# A minibinder against a BsuPI domain protein

The binder covers a patch of β-strands and adjoining loops on an intracellular proteinase inhibitor BsuPI domain-containing protein from Verrucomicrobiota. This surface mixes hydrophobic side chains with acidic, basic and amide groups. The binder has 64 residues and approaches it with two helices.

Target sequence: MIRQAIIFSIVLATASGLLAQETTPEPPATPVATPTPITTTTLQKRGVIGRIFHPFSSSEVLPKYNDRKLRGLIVDLQVSPQPVRLSEVRQIEVKLTVTNMGSHMIPLDFPTDQRIEIQLVNSADAVLTKWSENHAIKEKPGTVLINPGEHVEYKENIATRDLTPGKVFTADVFFPRYPELHIRQKFLTEP

Starting binder: QAFFAADDDDGGGGRSARERLRRLLYRLIREANELLNRTDDRRERMRIRRIRSILFAIFERVFN

Predicted complex (target, then binder):
């Protein structure tokens, strides 16, 4: 039995991908069980029809993945600060959240300690900045387990030095190992 | 000095409809971002993000 994993699992949930755990594909017991199903809206609109559509169809359309292993996962991206005032900030933070809306545990396996990649892209789809070019990536394989109703968060910073003010850029964020787990978000720069 | 007004900056137009649109889009995008910062409901966040995406598309089309 692995008593030490309980304590380190809590710390791991906040550090995502930094933990060199001796074992455990065990998902962190951290507040991933906290994310409430977003059912508040459906409860207020209840009727016989509302009950039939309650699970997924009333809230949102789930993404379709060619990789069946990914079914049930949704991604959310936050880019901060916004707007990006280039005179004041030299990097932006992305927070990628992966939530398991399905009914079974989903394991994600990684061949290195890299989880996400971040690319800053201009309006011509040219990549200006790539997160992995400024970070050492170690060959530390790992597994992340996401139970039903749980989420995992990845926070990373990326430099703004190649951006120009007064323009719209795109943060293109994905998992190199699972490229269909992919989301883009535009943001506006200011002087 | 107003260096920005002297070069490629459209600020020379000063009162143009284009400059008014730029300022409006800045304000609307800022307001959308502020709403997202205080909204936790996933459905509401998705609606706000869709509106913001339209604002970005307009800004990018006109000013990029």
């Amino acid at each position: 039995m692995i008593r030490q994993a309980i304590i380190f699992s809590i710390v791991l949930a906040t550090a995502s991908g930094l933990l060199a755990q001796e074992t455990t594909p065990e998902p962190p017991a951290t507040p991933v069980a906290t994310p409430t199903p977003i059912t508040t809206t459906t409860l207020q609109k209840r009727g016989v029809i509302g009950r039939i559509f309650h699970p997924f169809s009333s809230s949102e359309v789930l993404p379709k993945y060619n990789d069946r292993k990914l079914r049930g996962l949704i991604v959310d991206l936050q880019v901060s600060p916004q707007p990006v005032r280039l005179s004041e900030v030299r990097q932006i933070e992305v927070k990628l959240t992966v939530t398991n809306m399905g009914s079974h545990m989903i394991p994600l396996d990684f061949p290195t300690d890299q989880r996400i990649e971040i690319q800053l892209v201009n309006s011509a789809d040219a990549v200006l900045t790539k997160w992995s070019e400024n970070h050492a990536i170690k060959e530390k394989p790992g597994t992340v387990l996401i139970n039903p109703g749980e989420h995992v968060e990845y926070k990373e910073n990326i430099a703004t030095r190649d951006l120009t003010p007064g323009k719209v850029f795109t943060a293109d964020v994905f998992f190199p190992r699972y490229p269909e787990l992919h989301i883009r978000q535009k943001f506006l720069t200011e002087p | 000095q107003a260096f920005f007004a002297a070069d490629d900056d459209d600020g020379g137009g000063g009162r143009s409809a284009r400059e008014r649109l730029r300022r409006l889009l800045y304000r609307l995008i800022r307001e959308a971002n502020e709403l997202l910062n205080r909204t936790d409901d996933r459905r509401e966040r998705m609606r706000i993000r869709r509106i913001r995406s339209i604002l970005f598309a307009i800004f990018e089309r006109v000013f990029n």

All structures and outcomes here are model predictions that no experiment has tested. Each candidate carries two binder mutations and is compared with the baseline, the best design so far, which at first is the starting binder.

## The salt bridges and their neighbours

Candidate 1 is Y26→S + E60→K. Binder Y26 lies against target L188 and E190, while binder E60 touches target S123 and V168 and forms a salt bridge with K186. The result is likely a far poorer binder than the baseline. The model cannot place it reliably, so there are no new contacts to read. Serine gives up the ring's surface and lysine would face another positive charge, and either could be responsible.

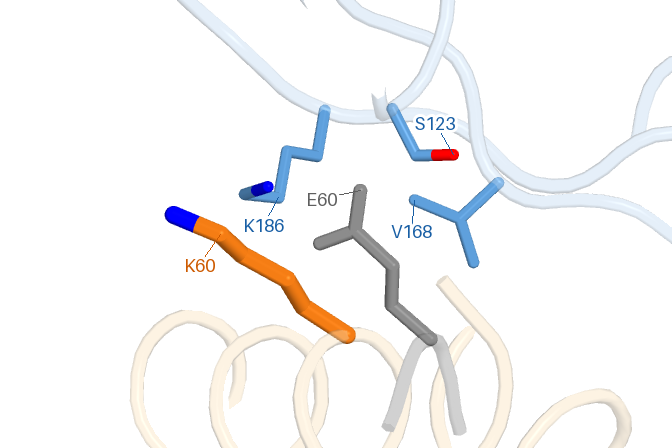
E60→K laid onto the baseline pose near target S123, V168 and K186, with the old side chain gray, the new one orange and target residues blue. Throughout, dashed lines are the polar contacts of just the one model drawn; a bond that most other predictions lack is treated as absent in the text.

Candidate 2, R49→I + E60→P, replaces the binder's salt-bridge partners for target D76 and K186, respectively. Its predicted effect is to reduce binding sharply, and no dependable pose emerges. Neither new residue can pair with a charge, and proline may also distort the second helix.

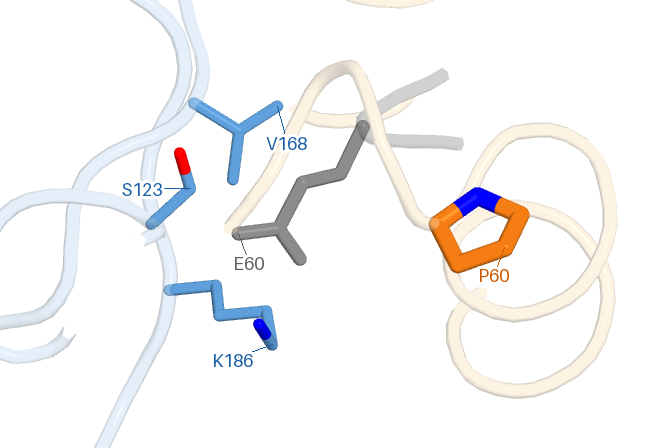
E60→P laid onto the baseline pose, with target S123, V168 and K186.

Candidate 3 is Y26→W + R45→Y. The binder's tyrosine rests on target L188 and E190, and R45 makes another salt bridge to target D76. In this model, the pair appears to leave the binder much worse at binding the target, with its position uncertain. Tryptophan may be too large for the site, or the charge lost opposite D76 may matter more.

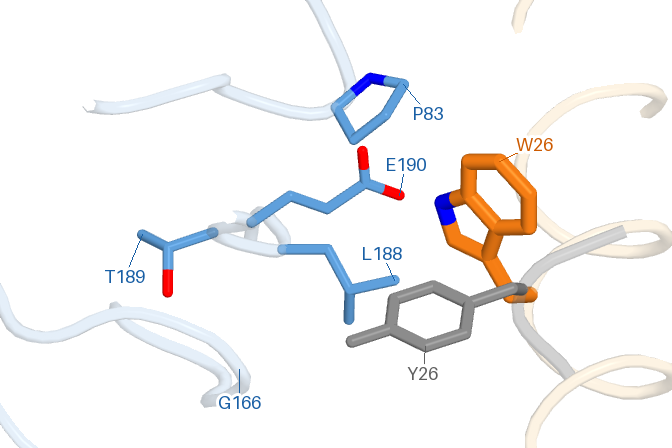
Y26→W among target P83, L188, T189 and E190.

Candidate 4 is R42→K + E60→Y. Binder R42 touches I74 and the target's own E60, while the binder's E60 pairs with target K186. This is likely a much weaker binder than the baseline, and the model settles on no trustworthy arrangement. Lysine preserves the charge at 42, so suspicion falls on the bulky, neutral tyrosine, though the two are not tested apart.

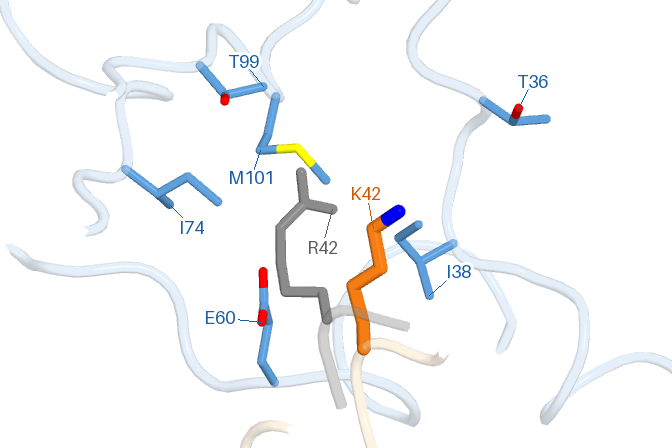
R42→K laid onto the baseline pose, with target E60, I74 and T99.

## The flanks of the interface

Candidate 5 is R22→V + F59→L. Binder R22 only grazes target G166, whereas F59 spreads over G166, V168 and L188. The predicted effect on binding is to reduce it. V22 makes no lasting contact, and L59 reaches only V168. The binder shifts, so that its N64 loses target K167 and its R42 loses target E60. Leucine probably covers this patch less well than a flat aromatic ring.

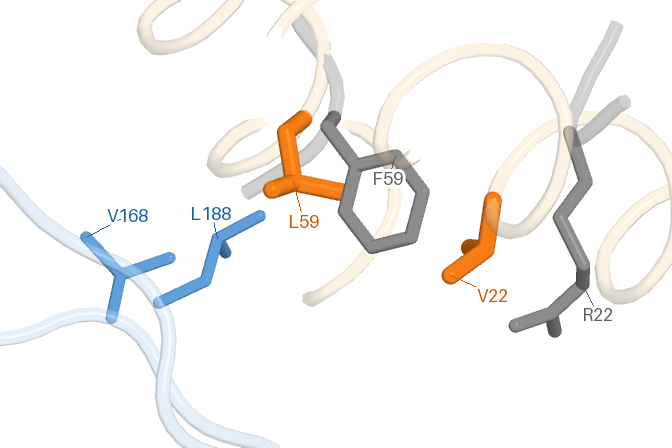
F59→L and R22→V with target V168 and L188, the old binder laid onto the new pose.

Candidate 6, R42→E + R52→L, changes the binder arginine that touches target E60 and I74 and the one that lies against Q185. These mutations appear to leave the binder worse at binding in the model. E42 keeps I74 but sits near the like charge of target D76, and L52 hardly reaches Q185. In the shifted pose, binder R49 gains hydrogen bonds to Q185 and the L77 backbone, while N64 leaves V168. Repulsion between the acids is a plausible cause, as is the thinner contact at 52.

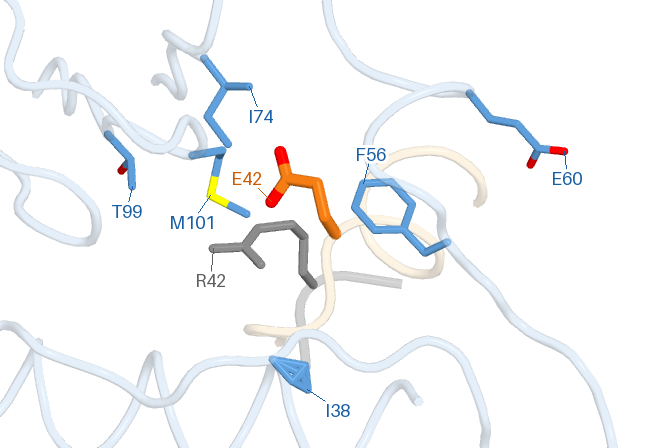
R42→E near target E60, I74 and T99.

Candidate 7 is N33→Q + D41→F. Binder N33 touches target Q82, and D41 has no regular partner on the target. The outcome is likely a poorer binder than the baseline. Q33 adds a hydrogen bond to Q82, F41 meets target H54, and a shift lets binder R52 hydrogen-bond to Q82 and the K186 backbone. These gains do not explain the result, but they show that extra contacts need not improve a design.

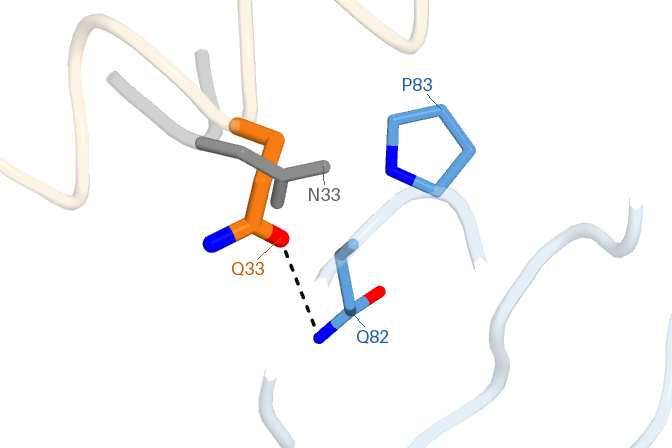
N33→Q beside target Q82 and P83.

Candidate 8, D41→M + F59→H, alters the same unengaged loop position and the binder ring that covers target G166, V168 and L188. Relative to the baseline, it is expected to reduce binding. M41 stays clear of the target, and H59 keeps V168 and L188 but loses G166. The binder moves, bringing N64 to target S123 and breaking its R42–I74, R45–D76 and R52–Q185 contacts (binder residue first). A smaller, more polar ring may seat the helix less well.

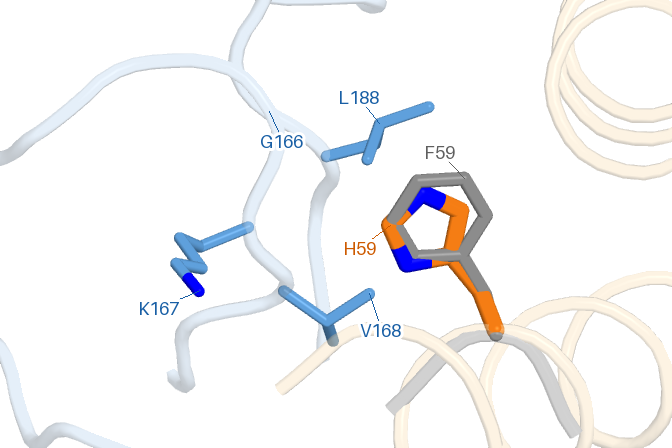
H59, from F59→H, with target G166, K167, V168 and L188.

## The second helix and the C-terminus

Candidate 9 is N33→S + F56→D. Binder N33 meets target Q82, and F56 lies across V168, K186, F187 and L188. In this model, the binder appears far worse at binding, and it cannot be positioned with confidence. The likelier cause is aspartate, which would put a short, charged group on a largely nonpolar surface. The serine's own effect cannot be read from this pair.

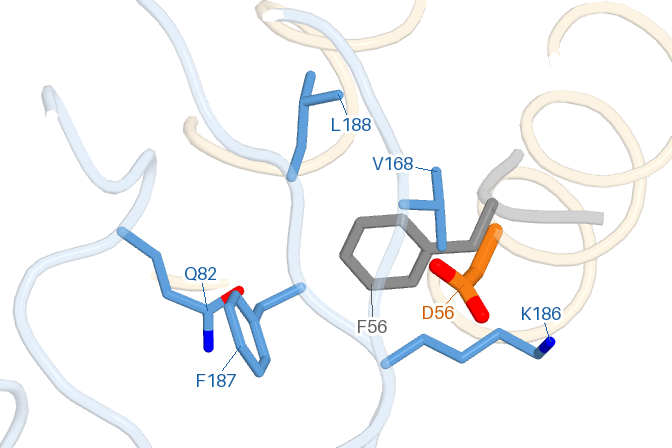
F56→D laid onto the baseline pose, with target V168, K186, F187 and L188.

Candidate 10, F56→W + E60→F, changes that same binder ring and the glutamate one turn away that pairs with target K186. It is likely a far poorer binder than the baseline, again without a reliable pose. Two enlarged neighbours may crowd the surface around target V168, and phenylalanine cannot make the salt bridge.

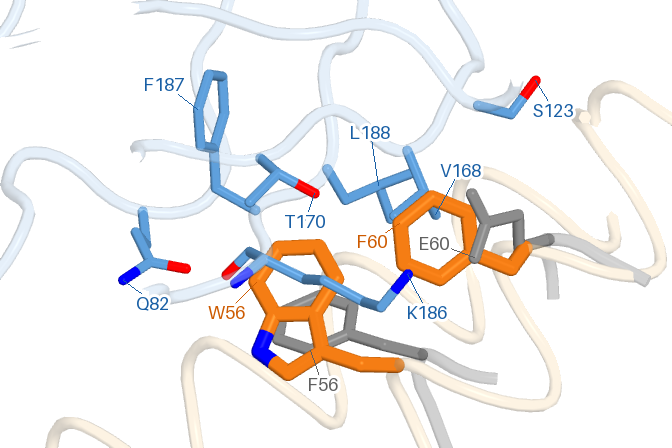
F56→W and E60→F laid onto the baseline pose, with target S123, V168, K186 and L188.

Candidate 11 is N33→R + R52→H, at binder positions that touch target Q82 and Q185, respectively. The computed effect is a large drop in binding, with no well-defined complex. Arginine may be too long for the space beside Q82, and histidine may be too short to reach Q185.

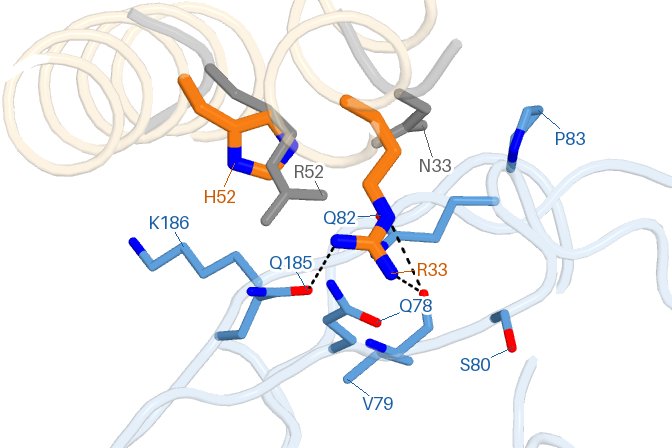
N33→R and R52→H with target Q82, P83, Q185 and K186.

Candidate 12 is R42→H + E60→A. Binder R42 contacts target E60 and I74, and binder E60 contacts target S123, V168 and K186. The model suggests that the pair leaves the binder worse at binding. In a shifted pose, H42 retains only I74 and A60 only V168. The missing salt bridge probably contributes. The decline is milder than with the earlier mutations at 60, perhaps because alanine is small and suits a helix, though the accompanying mutations differ.

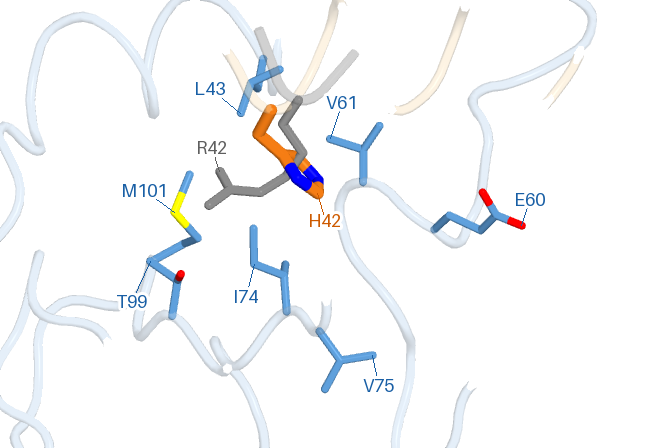
R42→H near target E60, I74 and T99.

Candidate 13 is R43→L + N64→W. Binder R43 only brushes target S59, while the terminal N64 touches target K167 and V168 and hydrogen-bonds to both. This is likely a much poorer binder than the baseline, and its placement is unresolved. Since R43 does so little at the interface, swapping a compact amide for a large indole is the more probable cause.

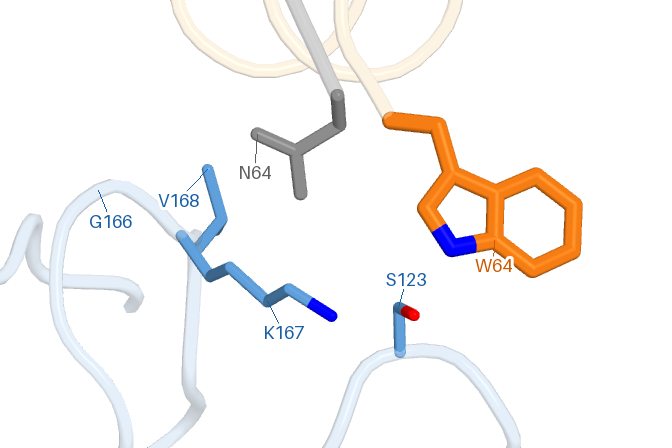
N64→W with target S123, G166, K167 and V168.

Candidate 14, Q1→S + F59→H, pairs the binder's first residue, which has no stable target contact, with the ring over target G166, V168 and L188. Its predicted effect is to reduce binding. S1 remains unengaged, and H59 again holds only V168 and L188. As in candidate 8, the binder shifts, its R45 losing target D76 and its R52 losing Q185. The same pattern with a different partner mutation points to histidine as the cause.

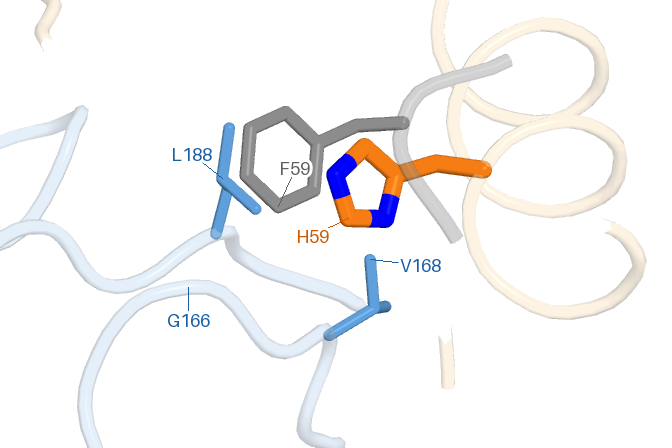
F59→H with target G166, V168 and L188.

## Around target Q82 and D76

Candidate 15 is S16→A + N33→S. Binder S16 has no consistent contact with the target, and N33 touches target Q82. In this model, the pair appears to leave the binder far better at binding, and it becomes the baseline. A16 stays off the target and S33 still touches Q82. The pose adjusts so that binder F56 also reaches Q82, while R52 leaves Q185.

A smaller residue at 33 may let the binder settle more comfortably, which would fit the poorer results with glutamine and arginine. Alanine may also stabilize the first helix, so neither mutation can take sole credit. Serine's presence here strengthens the case against F56→D in candidate 9.

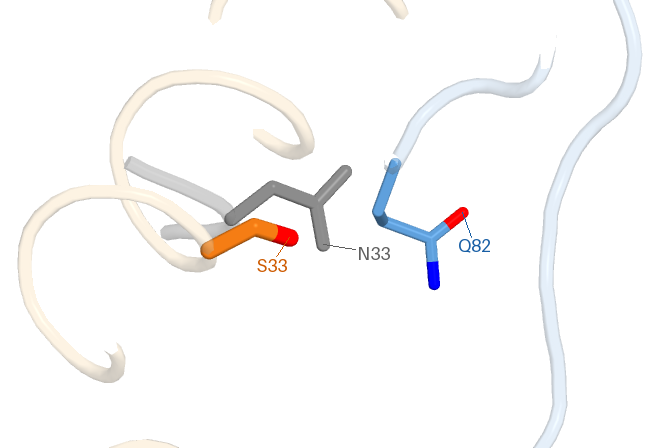
N33→S beside target Q82, the old binder laid onto the new pose.

Candidate 16 is Y26→L + E60→W. In the new baseline, binder Y26 touches target P83, L188 and E190 and hydrogen-bonds to the T189 backbone, while binder E60 still meets S123, V168 and K186. The result is likely a far poorer binder, for which the model finds no convincing pose. Leucine lacks tyrosine's ring and hydroxyl, and tryptophan trades the salt bridge for bulk, so both may contribute.

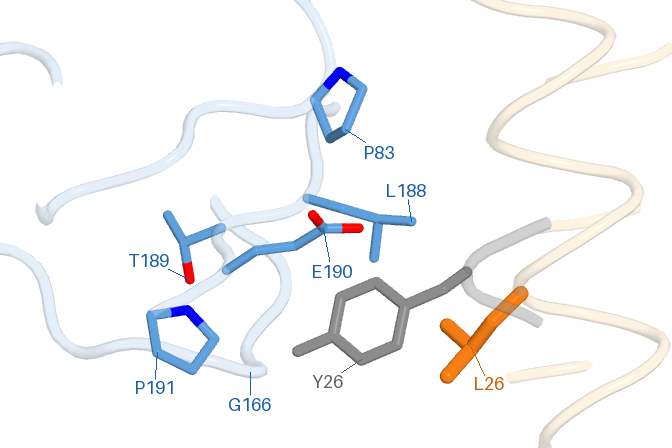
Y26→L among target P83, L188, T189 and E190.

Candidate 17 is I29→V + R49→K. Binder I29 touches target Q82, and R49 forms a salt bridge with target D76 and a hydrogen bond to the L77 backbone. The predicted effect is to improve binding, and both mutations join the baseline. K49 preserves both interactions, and V29, although smaller, now reaches P83 and L188 as well as Q82. With the shift, binder R42 parts from target E60, and binder E60 from target S123. Closer packing of the first helix may outweigh those losses, but lysine could share the credit.

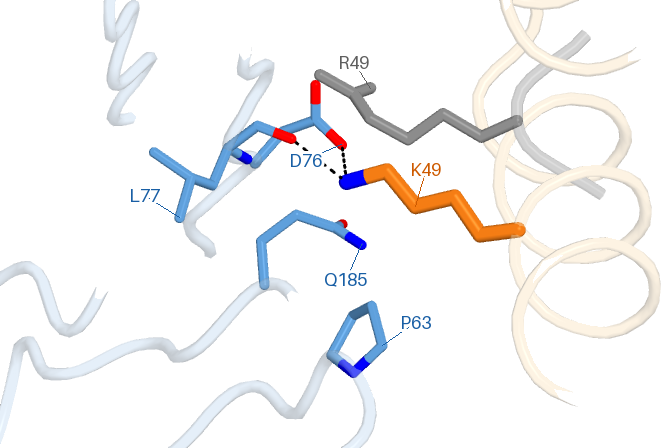
R49→K with target D76, L77 and Q185.

Candidate 18 is K49→Q + F56→H. Binder K49 holds target D76 and the L77 backbone, and F56 covers Q82, K186, F187 and L188. The pair appears to leave the modelled binder much worse at binding, so the baseline stands. The binder adopts a different pose, in which Q49 has no lasting contact and H56 lies against target L145, hydrogen-bonding to its backbone and to N147. Removing a charge and a hydrophobic anchor together probably leaves too little to hold the original position.

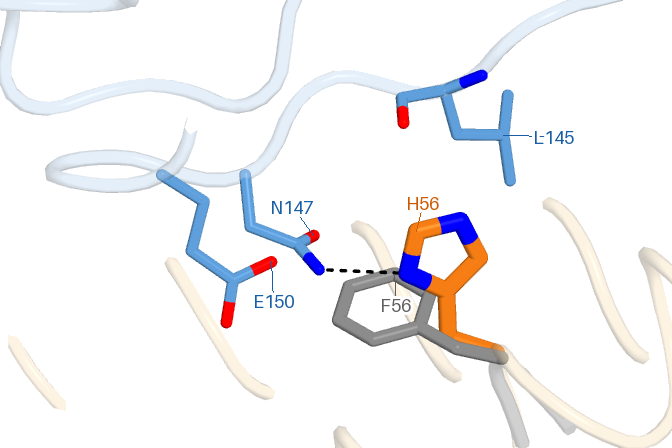
F56→H with target L145, N147 and E150, the old binder laid onto the new pose.

## The whole interface

The best design is candidate 17, which carries S16→A + I29→V + N33→S + R49→K. It is predicted to bind far better than the starting binder, and the model is confident of its interface.

Final binder: QAFFAADDDDGGGGRAARERLRRLLYRLVREASELLNRTDDRRERMRIKRIRSILFAIFERVFN

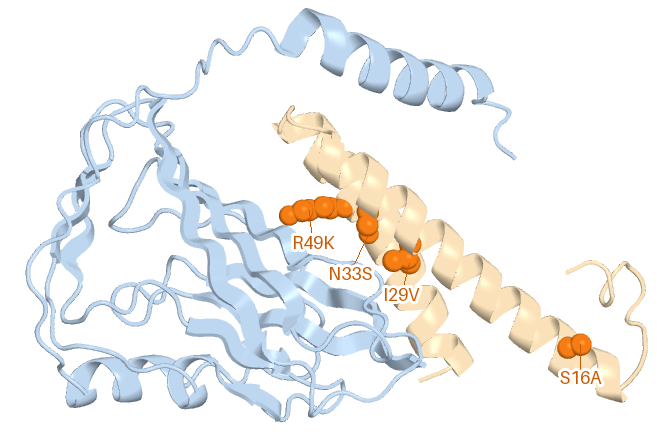
The final complex, with the target pale blue, the binder pale orange and side chains that differ from the start as orange spheres.

The predictions favor an aromatic core around target L188, made of binder Y26, F56 and F59. Y26 also hydrogen-bonds to the T189 backbone, and F59 extends over G166 and V168. Beside target Q82 they favor small side chains, here V29 and S33.

Around this core, the modelled interface pairs opposite charges: binder R45 and K49 with target D76, binder E60 with K186, and binder R30 with E190, although R30 also sits near the positive R85. Binder N37 and R52 hydrogen-bond to target Q78 and Q185, R42 rests on I74, and N64 touches K167.

Because mutations come in pairs, the evidence at any single position is indirect. Within that limit, the predictions argue against replacing the three aromatic residues, even with other rings, and against giving up the acid at 60 or the positive charges facing D76. They also disfavor an acid at 42, a longer side chain at 33 and a bulky residue at 64.